How does an antibody grip a β-sheet face on which oily side chains lie among charged and polar ones? It has to cover the former without stranding the latter. That is the problem posed here by bS6, a protein of the bacterial small ribosomal subunit.

Target: MKAYECMVLVDPTFNEADVEKIIVKVEEQIQKSGNVLDTTNRWGKRKLSYEIKKVNEAYYVLFNYKANTQFNVELDKSLKFTNGVLRHMIIASYVEKKKAPAKAMQAM

Starting antibody Fv: VH: QVQLLESGAVLARPGTSVKISCKASGFDIKFYFTHWVKQRPGQGLEWIGGNFPEMGLTMYDPKFQGRVTITADTSTSTVFMELSSLRSEDTAVYYCARRDSYYSHYWGQGTLVTVSS VL: DIQMTQSPSSLSASVGDRVTITCKASQDIHDYVSWYQQKPEKAPKSLIYYADVLSDGVPSRFSGSGSGTDYTLTISSLQPEDFATYYCLQNYNLEYTFGGGTKVEIK

All structures and binding effects here come from computation rather than measurement. Residues are numbered sequentially along each chain, not by an antibody scheme.

## Round 1

Problem: True or false: with heavy-chain G56R and light-chain Y32L, the antibody is predicted to bind less well than the starting design.

Solution: False; predicted binding is about the same. In CDR-H2, Arg56 keeps glycine's backbone hydrogen bonds to target Ser49 and adds packing against target Tyr50 and Ile52. However, it sits near the like-charged target Arg87, and heavy-chain Pro53 and Glu54 lose their backbone bonds to target Tyr50. In CDR-L1, Leu32 gives up tyrosine's hydrogen bond to target Thr39 and only grazes it. Gains and losses may cancel, and the starting design remains the current lead.

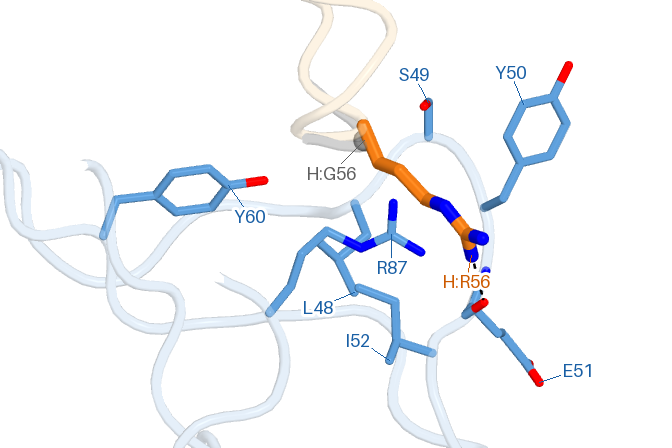
Heavy-chain G56R near target Ser49, Tyr50, Ile52 and Arg87, with the old side chain gray, the new one orange and target residues blue. The close-ups each come from a single predicted structure, whose polar contacts are dashed; the text goes by what most predictions agree on, which may be fewer bonds.

## Round 2

Problem: Would the light-chain Y32F/V53N variant bind more weakly than the current lead, or more strongly?

Solution: More strongly, the model predicts. Phe32 loses the hydrogen bond to target Thr39 but still lies against it and now reaches target Asn64. In CDR-L2, Val53 only brushes target Lys97, and Asn53 has no lasting contact. The ring may matter more than its hydroxyl, though the two mutations are not separated. Both are carried forward.

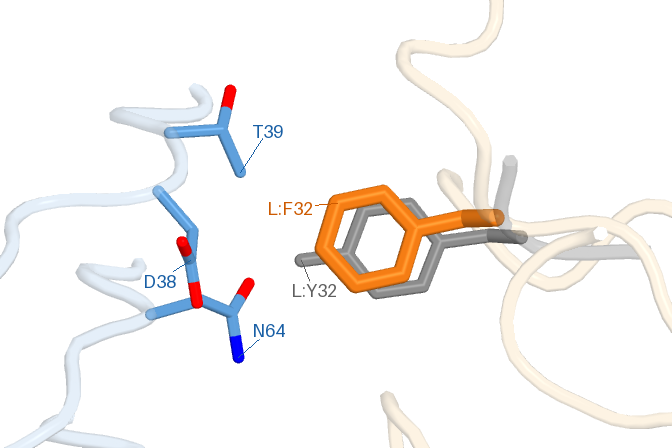
Light-chain Y32F beside target Asp38, Thr39 and Asn64.

## Round 3

Problem: Determine whether predicted binding rises after light-chain S55A.

Solution: No, it stays flat. Neither serine nor alanine at this CDR-L2 position holds on to the target, so the hydroxyl probably has little to offer. Ser55 stays.

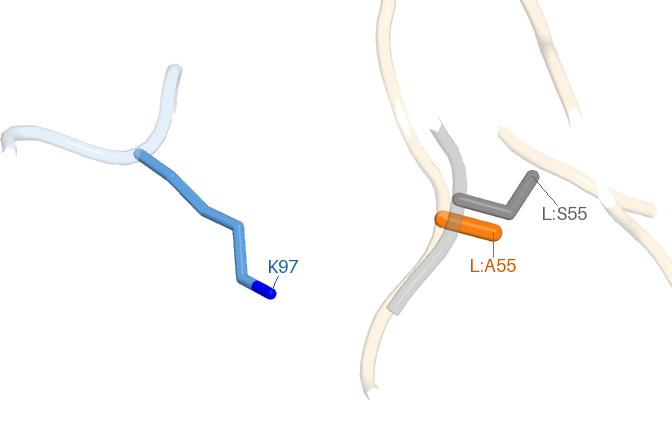
Light-chain S55A with target Lys97.

## Round 4

Problem: What would you expect heavy-chain G56F/Y102L to do to binding strength, if anything?

Solution: Weaken it, by prediction. Phe56 adds packing against target Leu48, Ile52 and Arg87, but the backbone bonds from heavy-chain Pro53 and Glu54 to target Tyr50 vanish. In CDR-H3, Tyr102 rests on target Ala3, Asp38, Asn64 and Ser93, hydrogen-bonding to Asp38 and the Tyr65 backbone. Leucine, shorter and without a hydroxyl, keeps almost none of this. Either mutation could be responsible, and both are dropped.

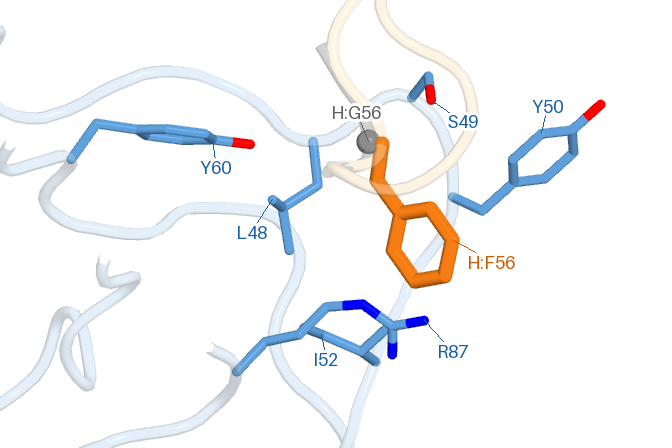
Heavy-chain G56F among target Leu48, Tyr50, Ile52 and Arg87.

## Round 5

Problem: True or false: with heavy-chain G56A and light-chain L94P, predicted binding falls below that of the current lead.

Solution: False; it is predicted to improve. The methyl of Ala56 nestles against target Leu48, Tyr50 and Ile52, while the neighbouring backbone bonds survive and another forms to target Tyr60. In CDR-L3, Pro94 sits on target Trp43 as leucine did, and heavy-chain Leu57 joins it there. Alanine may fill a small gap and proline may stiffen its loop, but the credit cannot be divided. The pair enters the current lead.

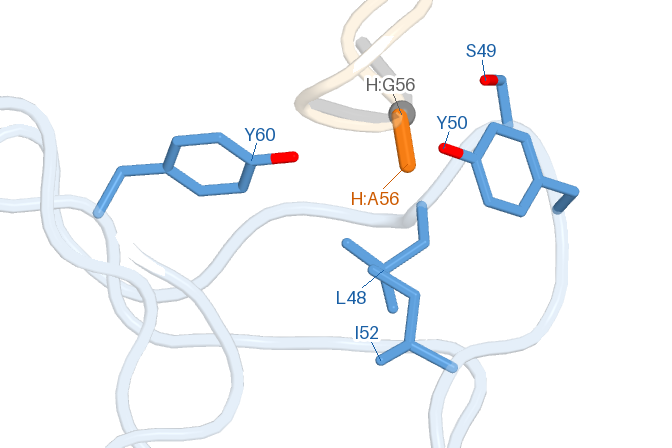
Heavy-chain G56A with target Leu48, Ser49, Tyr50, Ile52 and Tyr60.

## Round 6

Problem: Would the heavy-chain S101Q variant bind more weakly than the current lead, or more strongly?

Solution: Probably neither; the predictions are roughly equal. Ser101 in CDR-H3 packs against target Glu5 and hydrogen-bonds to target Ser93. The longer glutamine only skims target Ala92, Ser93 and Tyr94, the antibody shifts, and light-chain Phe32 leaves target Thr39. These losses do not explain the tie. Serine stays.

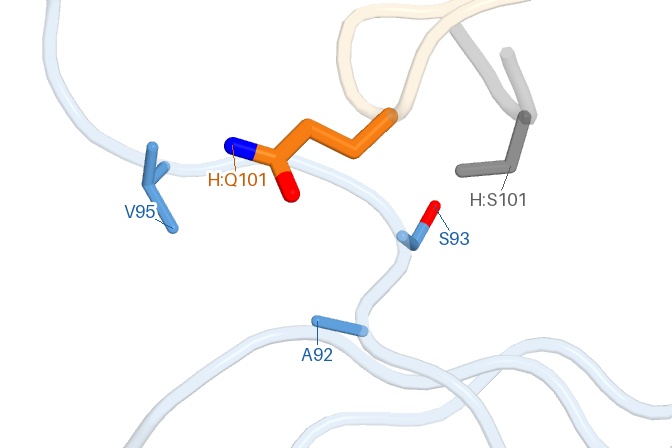
Heavy-chain S101Q near target Ala92, Ser93 and Val95, with the old antibody overlaid on the new pose.

## Round 7

Problem: Determine whether predicted binding rises after light-chain P94I.

Solution: No, it holds level. Isoleucine covers target Trp43 as proline does, suggesting that the indole accepts different nonpolar partners. Heavy-chain Leu57 leaves that tryptophan, while heavy-chain Tyr103 meets target Tyr94. Proline is retained.

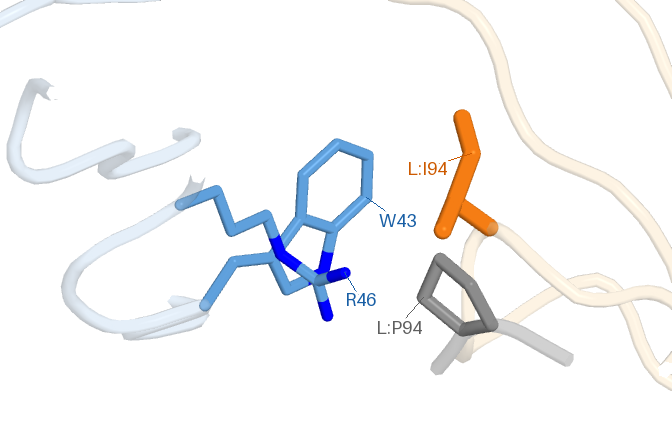
Light-chain P94I beside target Trp43 and Arg46.

## Round 8

Problem: What effect, if any, would you expect from heavy-chain F31Y?

Solution: Probably none on predicted binding. Either ring in CDR-H1 lies against target Met89, and the added hydroxyl finds no partner on the target. Phe31 remains.

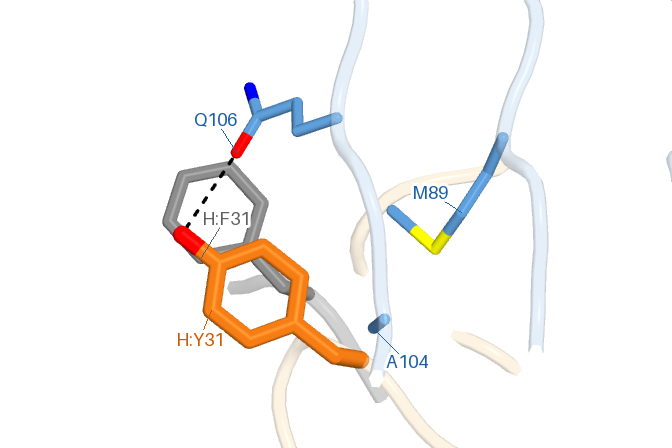
Heavy-chain F31Y with target Met89, Ala104 and Gln106.

## Round 9

Problem: True or false: with heavy-chain D100N and light-chain N93Y, the antibody is predicted to bind less well than the current lead.

Solution: False; it is expected to bind just as well. Asp100 in CDR-H3 has no persistent contact, and neutral asparagine only brushes target Ser93. In CDR-L3, Tyr93 trades a hydrogen bond with target Asn41 for packing on target Trp43, perhaps an even exchange. Neither mutation is kept.

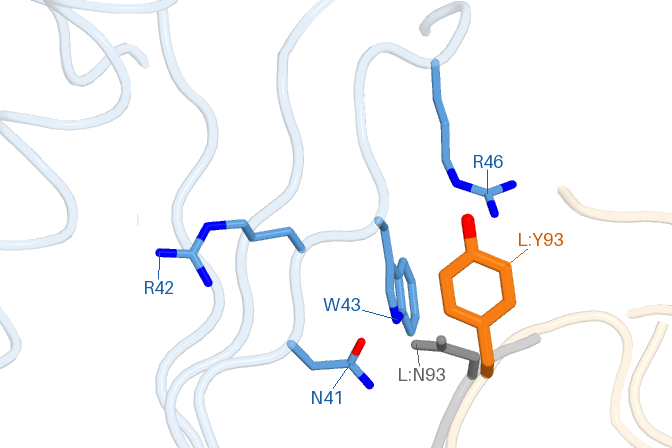
Light-chain N93Y near target Asn41 and Trp43.

## Round 10

Problem: Would the light-chain Y92M variant bind more weakly than the current lead, or more strongly?

Solution: Most likely neither, according to the model. Methionine loses the ring's packing on target Asn41, but this CDR-L3 position keeps its backbone bond there and adds one to target Trp43. Backbone bonds need no particular side chain, which may explain the tolerance. Tyr92 stays.

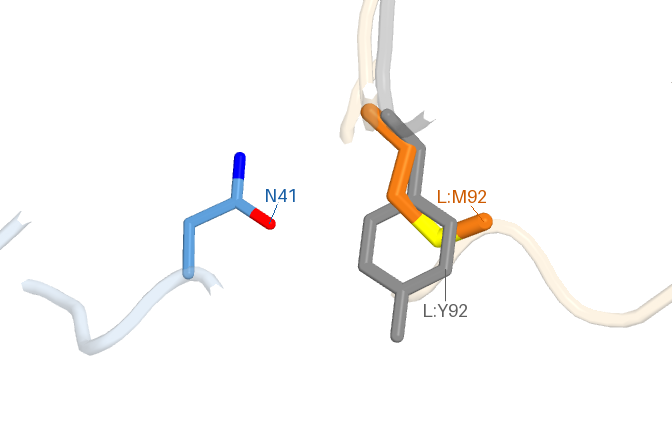
Light-chain Y92M at target Asn41, with the old antibody overlaid on the new pose.

## Round 11

Problem: Determine whether predicted binding rises after heavy-chain Y106L.

Solution: No, it is essentially unchanged. Neither side chain at this CDR-H3 position steadily engages the target. Contacts appear elsewhere, including a salt bridge from light-chain Glu95 to target Arg46, without evident benefit. The current lead stands.

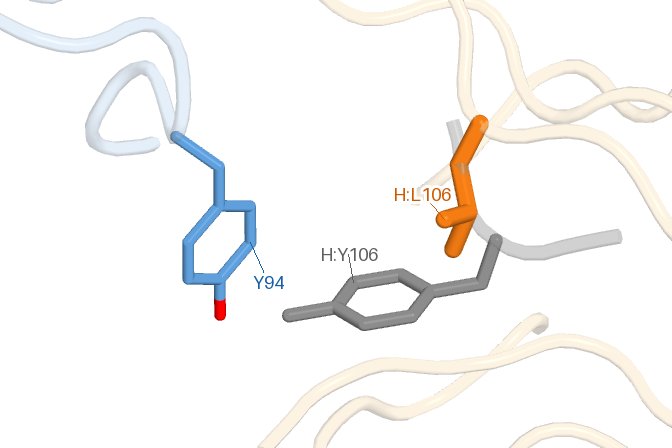
Heavy-chain Y106L with target Tyr94.

## Round 12

Problem: What would you expect heavy-chain A56W and light-chain P94L together to do to binding?

Solution: Weaken it, the computation suggests. Trp56 keeps alanine's packing partners and adds target Leu9 and Arg87. Yet heavy-chain Pro53 and Glu54 again lose their backbone bonds to target Tyr50, and heavy-chain Met55 comes off target Arg87. Leu94 still covers target Trp43. Since isoleucine is tolerated there, crowding by tryptophan is the likelier cause, though it is not tested alone. Both mutations are discarded.

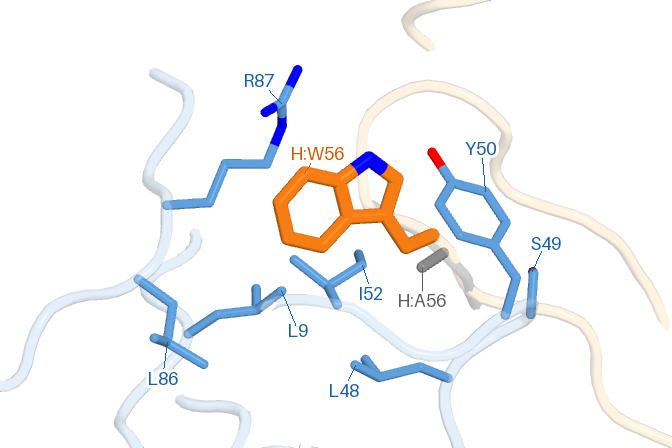
Heavy-chain A56W among target Leu9, Leu48, Tyr50, Ile52 and Arg87.

## Round 13

Problem: True or false: with light-chain N53H, predicted binding no longer matches that of the current lead.

Solution: False; it is about equal. Asn53 only grazes target Lys99, whereas histidine packs against target Tyr94 and hydrogen-bonds to target Glu96. Contacts with this probably flexible tail may be worth little. Asparagine remains.

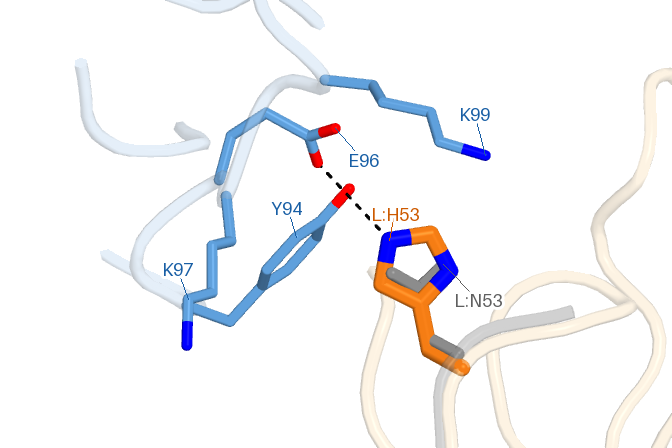
Light-chain N53H near target Tyr94, Glu96 and Lys99.

## Round 14

Problem: Would the light-chain D52T/N53Y variant bind more weakly than the current lead, or more strongly?

Solution: Probably neither; the modelled strengths are similar. Thr52, like aspartate, scarcely reaches target Lys99, while Tyr53 lies against it. Again, extra contact between CDR-L2 and the tail brings no clear gain, and the pair is left out.

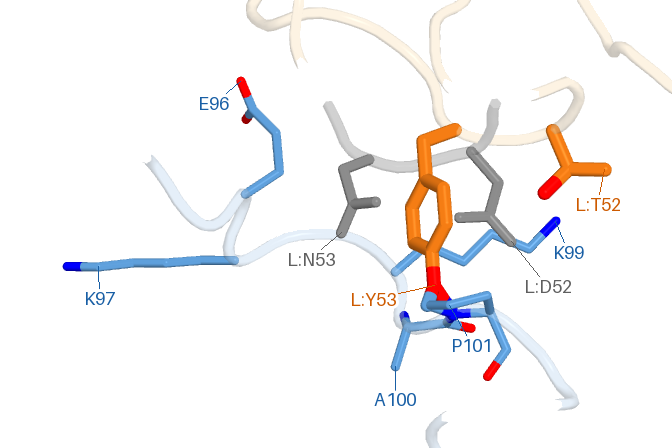
Light-chain D52T/N53Y near target Glu96, Lys97 and Lys99.

## Round 15

Problem: Determine whether predicted binding rises after light-chain N93G.

Solution: Yes, it rises. Glycine gives up the hydrogen bond to target Asn41 and only brushes target Trp43, so local contacts do not explain the gain. Elsewhere, heavy-chain Leu57, Asp100 and Ser101 gain packing on target Met7, Ser93 and Tyr4, respectively. A more pliable CDR-L3 may let the whole antibody settle better. This variant becomes the current lead.

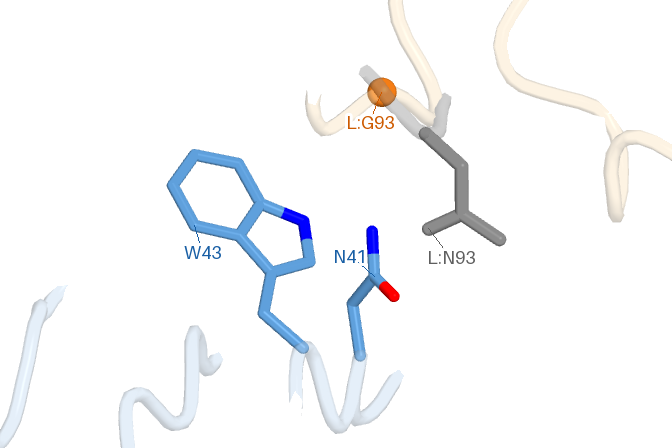
Light-chain N93G beside target Asn41 and Trp43.

## What the target wants

The best design combines heavy-chain G56A with light-chain Y32F/V53N/N93G/L94P. It is predicted to bind far better than the start, with a confidently modelled interface.

Final design: VH: QVQLLESGAVLARPGTSVKISCKASGFDIKFYFTHWVKQRPGQGLEWIGGNFPEMALTMYDPKFQGRVTITADTSTSTVFMELSSLRSEDTAVYYCARRDSYYSHYWGQGTLVTVSS VL: DIQMTQSPSSLSASVGDRVTITCKASQDIHDFVSWYQQKPEKAPKSLIYYADNLSDGVPSRFSGSGSGTDYTLTISSLQPEDFATYYCLQNYGPEYTFGGGTKVEIK

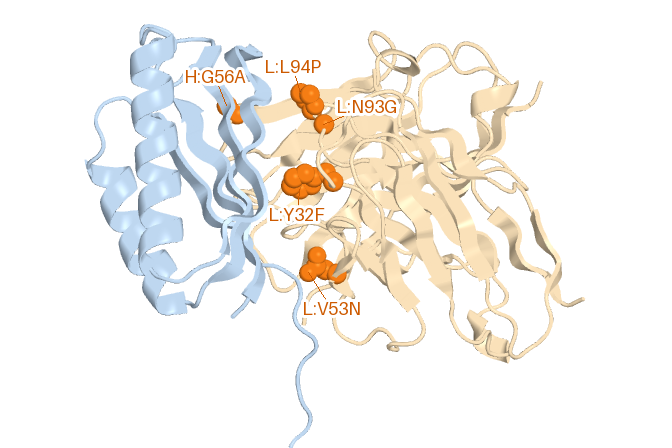
The final complex, with the target pale blue, the antibody pale orange and side chains that differ from the start as orange spheres.

The predictions favor nonpolar cover for the sheet: heavy-chain Phe31, Phe52, Met55 and Leu57 over the patch around target Met7 and Met89, and a nonpolar residue at light-chain 94 on target Trp43. Salt bridges pair heavy-chain Arg99 with target Glu5, heavy-chain Glu54 with target Arg87, and light-chain Glu95 with target Arg46. Of all these positions, only heavy-chain 31 and light-chain 94 are varied here.

They also favor small residues at heavy-chain 56, where alanine preserves the backbone bonds to target Ser49 and Tyr50, and at light-chain 93, where glycine is the one individually isolated gain. Aromatic rings appear to suit light-chain 32 and heavy-chain 102, around target Asp38, Thr39 and Asn64. The predictions argue against large rings at heavy-chain 56 and against giving up heavy-chain Tyr102, although those changes come only in pairs, and they offer little reward for chasing the target's tail with CDR-L2.